# Designing a minibinder against a type II secretion protein E domain

The target is a bacterial type II secretion system protein E domain-containing protein from Caulobacteraceae, possibly a single domain of it.

Target sequence: MTDGSRNEALISGLIDEAARAFPQVNAANLAVDRLALQDFCQQLLKSQKALDEGTRGLIVDQVCDELLGFGPIQSLMQDPGVSDILINGWDKILYEKAGRLHPFAGTFLGPEHLRAFVFRHVARAERSVNRSRPWVDVELSDGSRMHVIADPVALGGPFVSIRRFPERPFSLEDLESFGAITPQQRQWLEAAVDRRLNMIIAGAPGSGKTTLLGALLARAPGHERIVLVEDVSELKVNHPHCIKLQTRNIAHGDSEQATIRKLVRETLRMRPDRLVVGEVRGEEVFDMIAAMSIGLSGSLSTLHAGSVTGALHRLETLYASATSGQSGVDPARALRDAVNAIVYLERDAEGRRRVADIHMLGEA

Starting minibinder, 77 residues: MTKEELKKLLEEFKEYLKEEFNLDADEIDGMVDFWAAMKYGSDIGDTSYGGSTRLIYFAALPGVQVEFERFLREKSQ

Predicted complex (target, then binder):
């Protein structure tokens, strides 16, 4: 009998004993304390004199991770630096950490194990995935978002994508520790928030704009009313008075739609200390500039752009489009008068997210 | 409920799962039979699975339980 066959028999016996001792494992409400299960499993294996402490610990962890957690990807789910987990097959797992994709050495036991993993987590979210609707989005118990796509549209599926959301948003201190900002940049950004500079955070998709926006908002004084306007509610903000407004596309008729532009205008009636637009995409740029021009300082927004120059040109174009070119106001002048800085993010040559430039439009 | 009624209900539940999830019929049968043995006893279900298959079905137990409760709710209106 090989060591692998003996470990397999031990795991099977452990499963049987755990199921008898913790009948809650079979309940819809899985309220089993991990420490209690760990202690139980370790006591059962204590009589196995041939096992060292390290091997016993690995067996116990495997059983607990399958029963209470995320099986083979448990260590990734517990790593606060992991932002994404991509499962391209039972033995083809990638994860993103510090802005870079890495292969994960762990695997499922086979395709059946991966399918069981999907079944468990989709079922527990009270969703389904079948041949007529072979995709689903679910929220996991830790707040992460899981997407599954399967046969028949995804040949060789299922394919799983997990986007992790940290328990708390990252702070500027966290971003410094990750290397996304330098100590000098952190000092500047903190001062910029304290001085209520109007800033645009620009970069390509996946460059970390939303993460930096959240960190800046967490810096704002706790007594301020911050109004955040988003199209999709993705940003978690660690601030006691952040009010989130979200667009709605369900209502019929143009007058009943809650567009970004309409929500920005409504913000001015809310006595905000800061107006924040999650992502600038259209004519709301005019209303943002107008608010800044009448003294609503400390505004923050993000913008997709490939360069600082590109960000400026896009803002000018959106501003001009909102006036149909008839205001007589030079868009470049309007932006320069209202926006204090563009903070530009990129991925470096090694794929790490960083602030590459802080471009001042005028006197800060 | 008699054992025969329970076995009939579990066969209906298996067919429900085969319609709701992208799993092979053998996988569904195995997961439900293992779960049923753990919940109702070996004369209702089946526990004669090897090590890795047993681990996989054991990991599926909470999902089977949730879906069974959902199945019963939908059946009863």
């Amino acid at each position: 009998m090989t060591d692998g066959s003996r470990n397999e028999a031990l795991i099977s016996g452990l499963i049987d004993e755990a199921a008898r001792a913790f009948p809650q494992v079979n309940a819809a409400n899985l309220a089993v304390d991990r420490l209690a299960l760990q202690d139980f499993c370790q006591q059962l294996l204590k009589s196995q004199k041939a096992l060292d402490e390290g091997t016993r610990g690995l067996i116990v962890d495997q059983v607990c991770d399958e029963l209470l957690g995320f099986g083979p990807i448990q260590s990734l789910m517990q790593d606060p630096g992991v932002s994404d987990i991509l499962i391209n097959g039972w033995d083809k797992i990638l994860y993103e950490k510090a802005g870079r994709l890495h292969p994960f050495a762990g695997t499922f036991l086979g395709p059946e194990h991966l399918r069981a993993f999907v079944f468990r987590h989709v079922a527990r979210a009270e969703r389904s995935v079948n041949r007529s609707r072979p995709w689903v989005d679910v929220e996991l118990s830790d707040g992460s978002r899981m997407h599954v796509i399967a046969d028949p549209v995804a040949l060789g599926g299922p394919f799983v994508s997990i986007r992790r959301f940290p328990e708390r948003p990252f702070s500027l201190e966290d971003l410094e520790s990750f290397g996304a900002i330098t100590p000098q940049q952190r000092q500047w950004l903190e001062a910029a928030v304290d001085r209520r500079l109007n800033m645009i955070i620009a970069g390509a998709p996946g460059s970390g704009k939303t993460t930096l926006l959240g960190a800046l908002l967490a810096r704002a004084p706790g007594h301020e009313r911050i109004v955040l306007v988003e199209d999709v509610s993705e940003l978690k903000v660690n601030h006691p008075h952040c009010i989130k407004l979200q667009t709605r596309n369900i209502a019929h008729g143009d007058s009943e739609q809650a567009t970004i532009r309409k929500l920005v205008r409504e913000t001015l009636r809310m006595r905000p200390d800061r107006l924040v637009v999650g992502e600038v995409r259209g004519e709301e740029v005019f209303d943002m500039i107008a608010a800044m021009s009448i003294g609503l300082s400390g505004s923050l927004s993000t913008l997709h752009a490939g360069s600082v120059t590109g960000a400026l040109h896009r803002l000018e174009t959106l501003y001009a489009s909102a006036t149909s070119g008839q205001s007589g106001v030079d868009p470049a002048r309007a932006l320069r008068d209202a926006v204090n800085a563009i903070v530009y993010l990129e991925r470096d040559a090694e794929g790490r997210r960083r602030v590459a430039d802080i471009h001042m439009l005028g006197e800060a | 409920m008699t054992k025969e009624e329970l076995k009939k209900l579990l066969e209906e539940f298996k067919e429900y799962l085969k319609e709701e999830f992208n799993l092979d019929a053998d996988e569904i049968d195995g997961m439900v039979d293992f779960w049923a043995a753990m919940k109702y006893g070996s004369d209702i279900g089946d526990t004669s699975y090897g090590g890795s298959t047993r681990l996989i079905y054991f990991a599926a137990l909470p999902g089977v339980q949730v879906e069974f409760e959902r199945f019963l709710r939908e059946k009863s209106q």

All structures and binding outcomes here are predicted by computation, and none has been measured.

The site has three parts. The binder's third helix lies against target Ile11, Ile15 and Glu66, with Asp16 nearby. Binder Phe21, Leu23, Met31 and Val64 gather around target Phe119. Binder Glu20 and Asn22 form backbone hydrogen bonds with a target loop at Val129. Each candidate is made from, and compared with, the best design so far, called the incumbent.

## 1. Met38Arg

With Met38Arg, in helix 2, predicted affinity falls. Methionine only grazes target Ala19 and Asn26, whereas arginine hydrogen-bonds to Asn26. Elsewhere, binder Glu20 trades its bonds to target Ser128 and Val129 for a backbone bond to Arg131. That shift may outweigh the local gain.

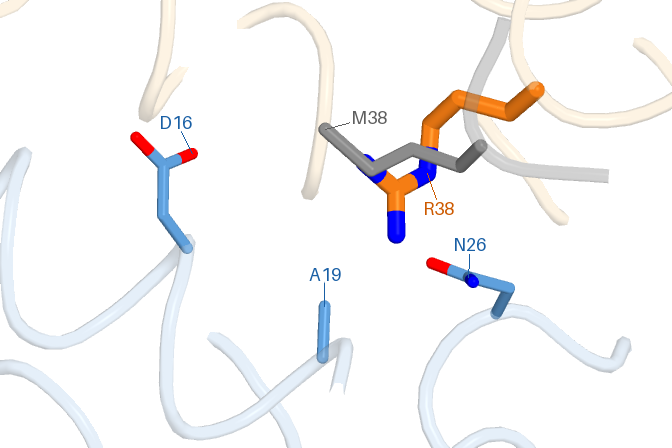
Met38Arg near target Asp16, Ala19 and Asn26, with the old side chain gray, the new one orange and target residues blue. Only one of the repeated predictions is pictured each time, with dashes for its possible hydrogen bonds; the text counts only contacts that most of the models share.

## 2. Ile56Leu

Ile56Leu, in helix 3, scores far below the starting design. Isoleucine rests against target Glu112 and His113, but leucine keeps only His113. Binder Glu20 again loses its bonds to target Ser128 and Val129. Since the two side chains are isomers, the result suggests that the position of the branch matters here.

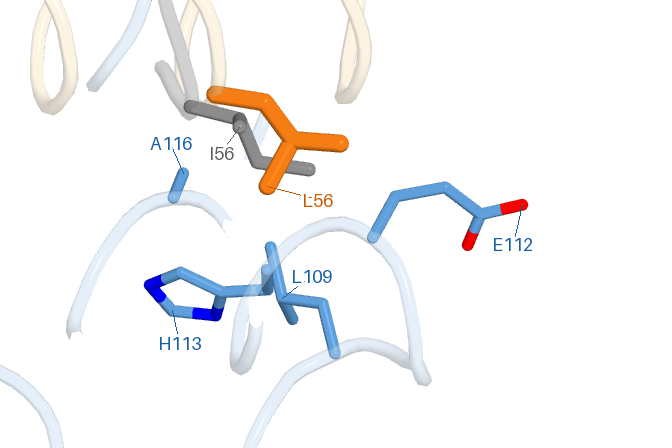
Ile56Leu beside target Leu109, Glu112, His113 and Ala116.

## 3. Glu20Gln, Leu23Tyr and Glu67Gln

The candidate carrying Glu20Gln, Leu23Tyr and Glu67Gln is a better predicted binder and becomes the incumbent. In the binder's first loop, Tyr23 retains leucine's packing against target Arg115 and Phe119 and adds hydrogen bonds to their backbone. In helix 3, Gln67 gives up target Phe119 but bonds to the backbone of Ala123 and Arg127. Binder Gln20 preserves glutamate's bonds and also packs against target Ser128.

Tyrosine and glutamine side chains can donate hydrogen bonds, which leucine and charged glutamate cannot. This may explain the gain, although no single mutation can be credited.

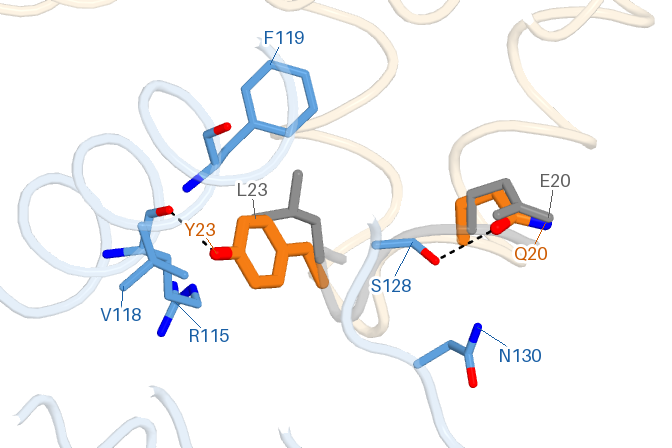
Leu23Tyr and Glu20Gln with target Arg115, Val118, Phe119, Ser128 and Asn130.

## 4. Gly51Lys, Val64Trp and Gln67His

Predicted affinity falls sharply with Gly51Lys, Val64Trp and Gln67His. In the incumbent, the backbone of loop residue Gly51 bonds to target Ser12, Val64 touches target Phe119, and Gln67 bonds to target Ala123 and Arg127. The candidate cannot be placed reliably on the target, so its contacts are unknown. Crowding by the bulky tryptophan is one possible cause.

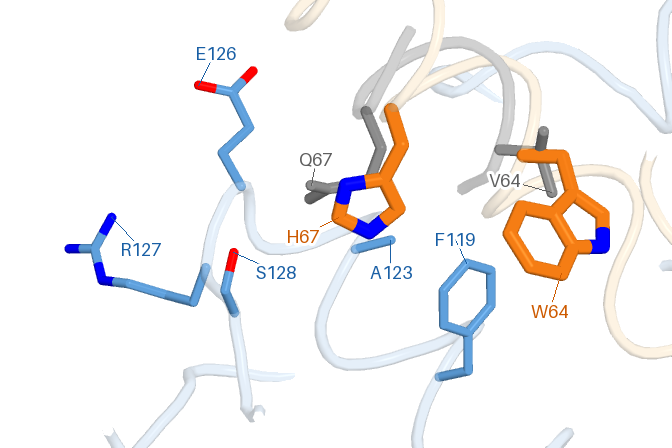
Gln67His and Val64Trp with target Phe119, Ala123 and Glu126 to Ser128.

## 5. Arg70Glu

Arg70Glu, in helix 3, makes a poorer predicted binder. Arginine lies against target Glu126, while glutamate finds no lasting partner, plausibly because like charges repel. Binder Gln20 also loses hold of target Ser128 as new backbone bonds form to target Arg131.

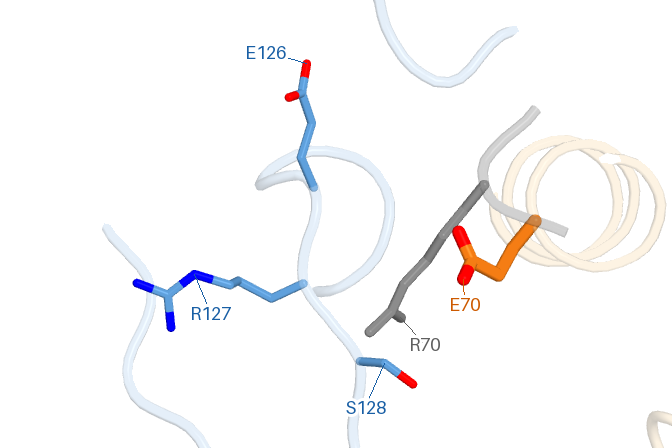
Arg70Glu near target Glu126, Arg127 and Ser128.

## 6. Tyr57Met

Tyr57Met scores about level with the incumbent and is not kept. This helix 3 tyrosine hydrogen-bonds to target Glu112 in the starting design but only brushes it in the incumbent. Methionine makes no persistent contact, so the position appears to contribute little.

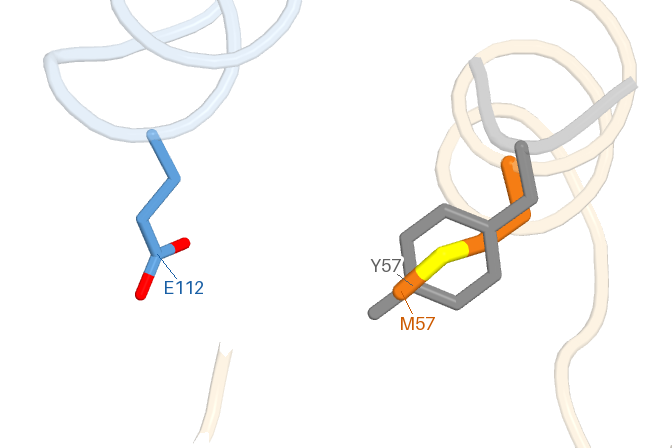
Tyr57Met beside target Glu112.

## 7. Gln20Asn, Met31Val and Gly51Leu

Together, Gln20Asn, Met31Val and Gly51Leu leave predicted affinity about unchanged, and the incumbent stays. The shorter side chains lose reach: binder Asn20 no longer meets target Ser128, and Val31 in helix 2 leaves target Phe119. Binder Tyr23 also loses its hydrogen bonds. Leucine at 51 replaces the backbone bond to target Ser12 with packing against Glu8 and Ile11, while binder Met38 settles against target Asp16 and Ala19. Gains and losses may cancel.

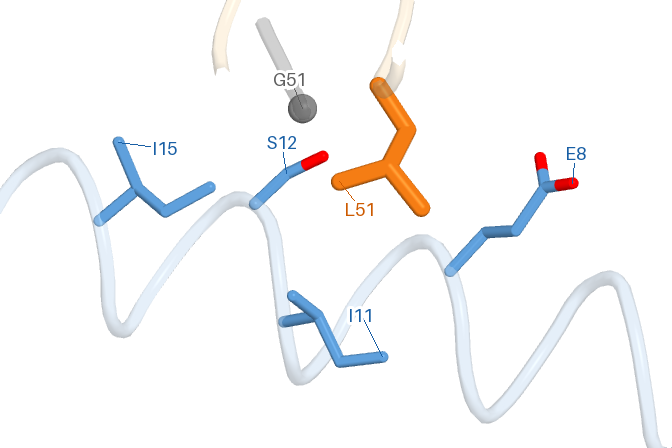
Gly51Leu with target Glu8, Ile11, Ser12 and Ile15.

## 8. Glu19Ala, Met38Lys and Gln67Leu

Glu19Ala, Met38Lys and Gln67Leu give a comparable predicted binder, and none is carried forward. The backbone of binder Ala19 bonds to target Asn130, and Lys38 forms a salt bridge with target Asp16, where the previous residues made little contact. Leucine at 67 cannot supply glutamine's hydrogen bonds and instead lies against target Phe119 and Ala123. The new interactions seem only to replace what is lost.

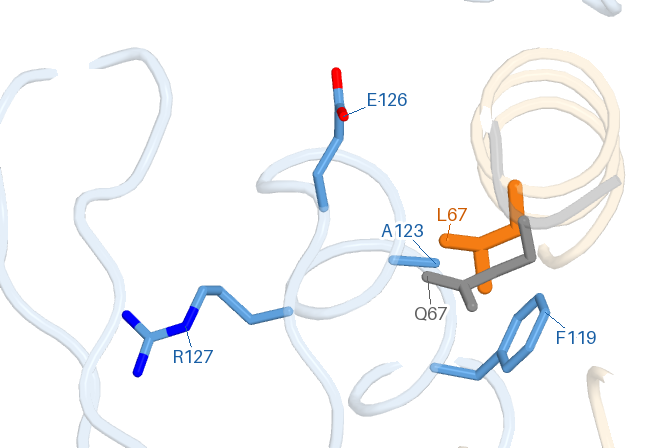
Gln67Leu with target Phe119, Ala123, Glu126 and Arg127.

## 9. Gln20Gly, Arg54Asn and Gln65Tyr

The combination of Gln20Gly, Arg54Asn and Gln65Tyr scores far below the incumbent. Glycine keeps the backbone bond to target Val129 but has no side chain for Ser128. In helix 3, Asn54 loses arginine's salt bridge to target Asp16 and its packing against Ile15, while Tyr65 adds contact with target Ala27. Because candidate 7 tolerates losing Ser128, the missing salt bridge is a likelier cause, though glycine could also loosen helix 1.

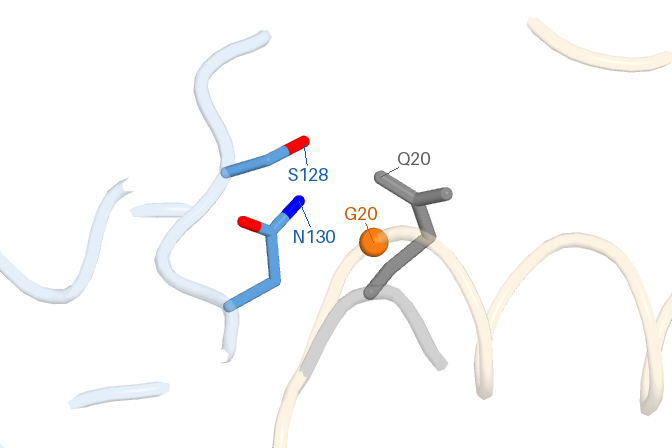
Gln20Gly near target Ser128 and Asn130.

## 10. Ala60Val

With Ala60Val, in helix 3, predicted affinity rises, and this candidate becomes the incumbent. Both side chains touch target Phe119. Elsewhere, binder Phe21 leaves target Val129 and binder Phe58 leaves target Leu67, so the contacts alone do not explain the gain. Valine's extra methyl groups may fill the space beside the aromatic ring more snugly.

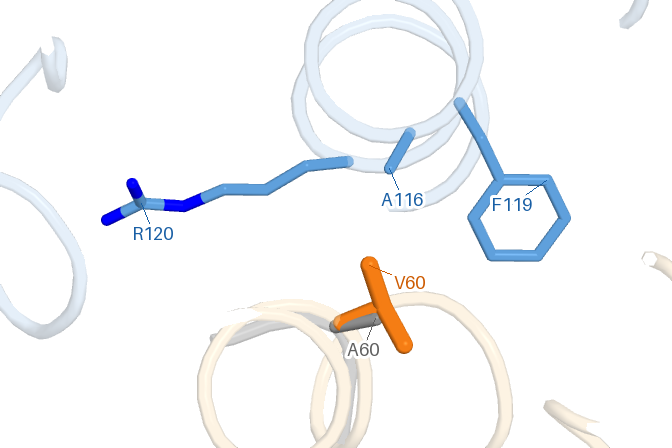
Ala60Val beside target Ala116, Phe119 and Arg120.

## 11. Gly51Ile

Gly51Ile scores below the new incumbent. Isoleucine contacts target Glu8, Ile11 and Ser12, but the backbone bond to Ser12 disappears. Leucine loses that bond too, with no net penalty, in candidate 7. Either its companion mutations compensate, or this loop accommodates a β-branched residue less easily.

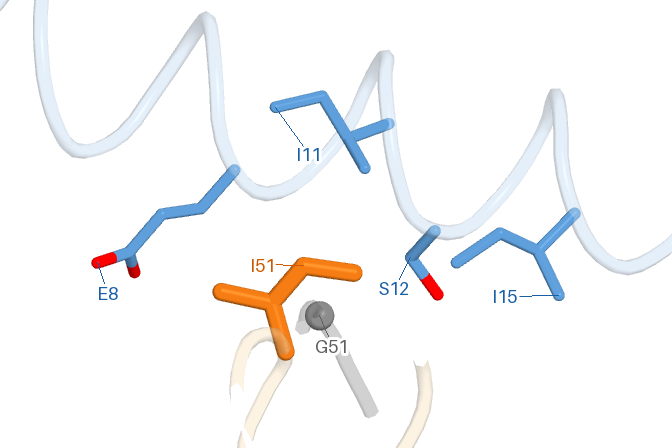
Gly51Ile with target Glu8, Ile11, Ser12 and Ile15.

## 12. Gln20Glu, Gly51Tyr and Leu55Phe

Gln20Glu, Gly51Tyr and Leu55Phe produce a much poorer predicted binder. Position 20 keeps its contacts. Tyrosine at 51 gives up target Ser12 for packing against Glu8 and Ile11 and a hydrogen bond to Gln62. Phenylalanine at 55 loses leucine's contacts with target Ile11 and Leu67, and binder Ser52 loses its bonds to target Glu8. The large rings may unseat the start of helix 3, but their effects cannot be separated.

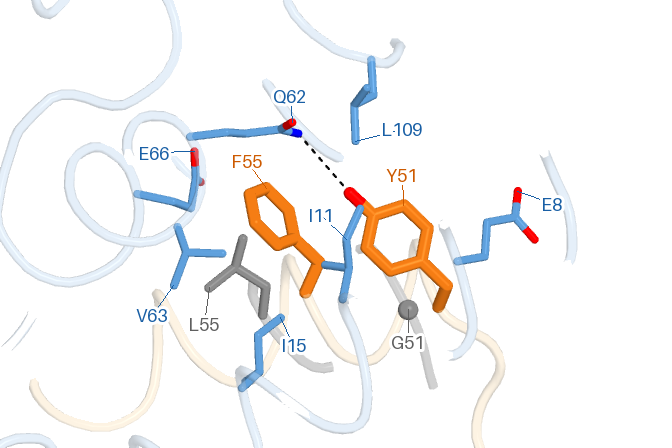
Leu55Phe and Gly51Tyr with target Glu8, Ile11, Ile15, Gln62, Val63 and Glu66.

## 13. Tyr23Leu, Ser52Thr and Pro62Asp

Predicted affinity holds roughly steady with Tyr23Leu, Ser52Thr and Pro62Asp, so the incumbent is retained. Leucine at 23 still touches target Arg115 and Phe119 but lacks tyrosine's hydrogen bonds. Threonine at 52 keeps serine's bonds to target Glu8 and adds packing there and at Leu109. Aspartate at 62 leaves target Ala28 and forms salt bridges with Arg120 and Arg124, perhaps offsetting the loss at 23.

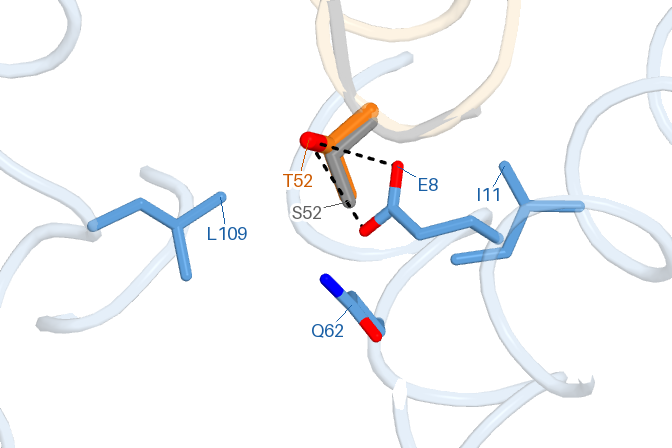
Ser52Thr with target Glu8, Ile11, Gln62 and Leu109.

## The final design and what the target favors

The best design is candidate 10, carrying Glu20Gln, Leu23Tyr, Ala60Val and Glu67Gln. It is a far better predicted binder than the starting design.

Final sequence: MTKEELKKLLEEFKEYLKEQFNYDADEIDGMVDFWAAMKYGSDIGDTSYGGSTRLIYFAVLPGVQVQFERFLREKSQ

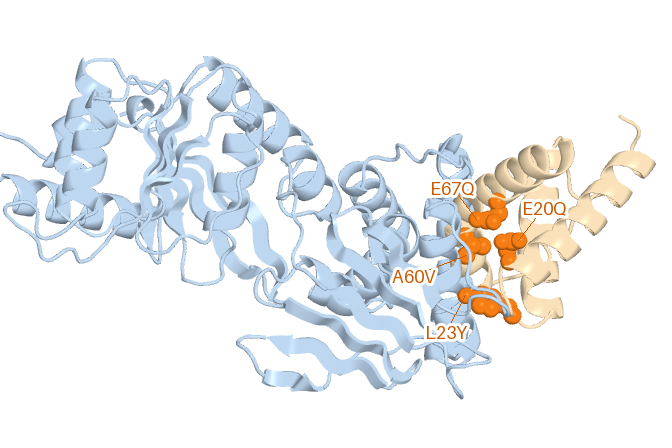
The final complex, with the target pale blue, the binder pale orange and side chains that differ from the start as orange spheres.

The predictions favor a hydrophobic cluster around target Phe119, built from binder Leu17, Phe21, Tyr23, Met31, Val60 and Val64. Only Val60 has a benefit shown in isolation. Hydrogen-bond donors at binder positions 23 and 67 suit the nearby target backbone, although leucine is tolerated at either alongside other mutations. Binder position 20 pairs with target Val129 through its backbone.

In and beside helix 3, the predictions favor glycine at 51, a small hydroxyl side chain at 52 for target Glu8, leucine at 55 for the patch around target Ile11 and Ile15, and isoleucine at 56. Arginines at binder positions 54 and 70 suit target Asp16 and Glu126, while position 57 appears more permissive.

The predictions argue against the single mutations Met38Arg, Gly51Ile, Ile56Leu and Arg70Glu. With less certainty, since these changes appear only in combinations, they also discourage removing binder Arg54 or placing large aromatic rings at 51, 55 and 64.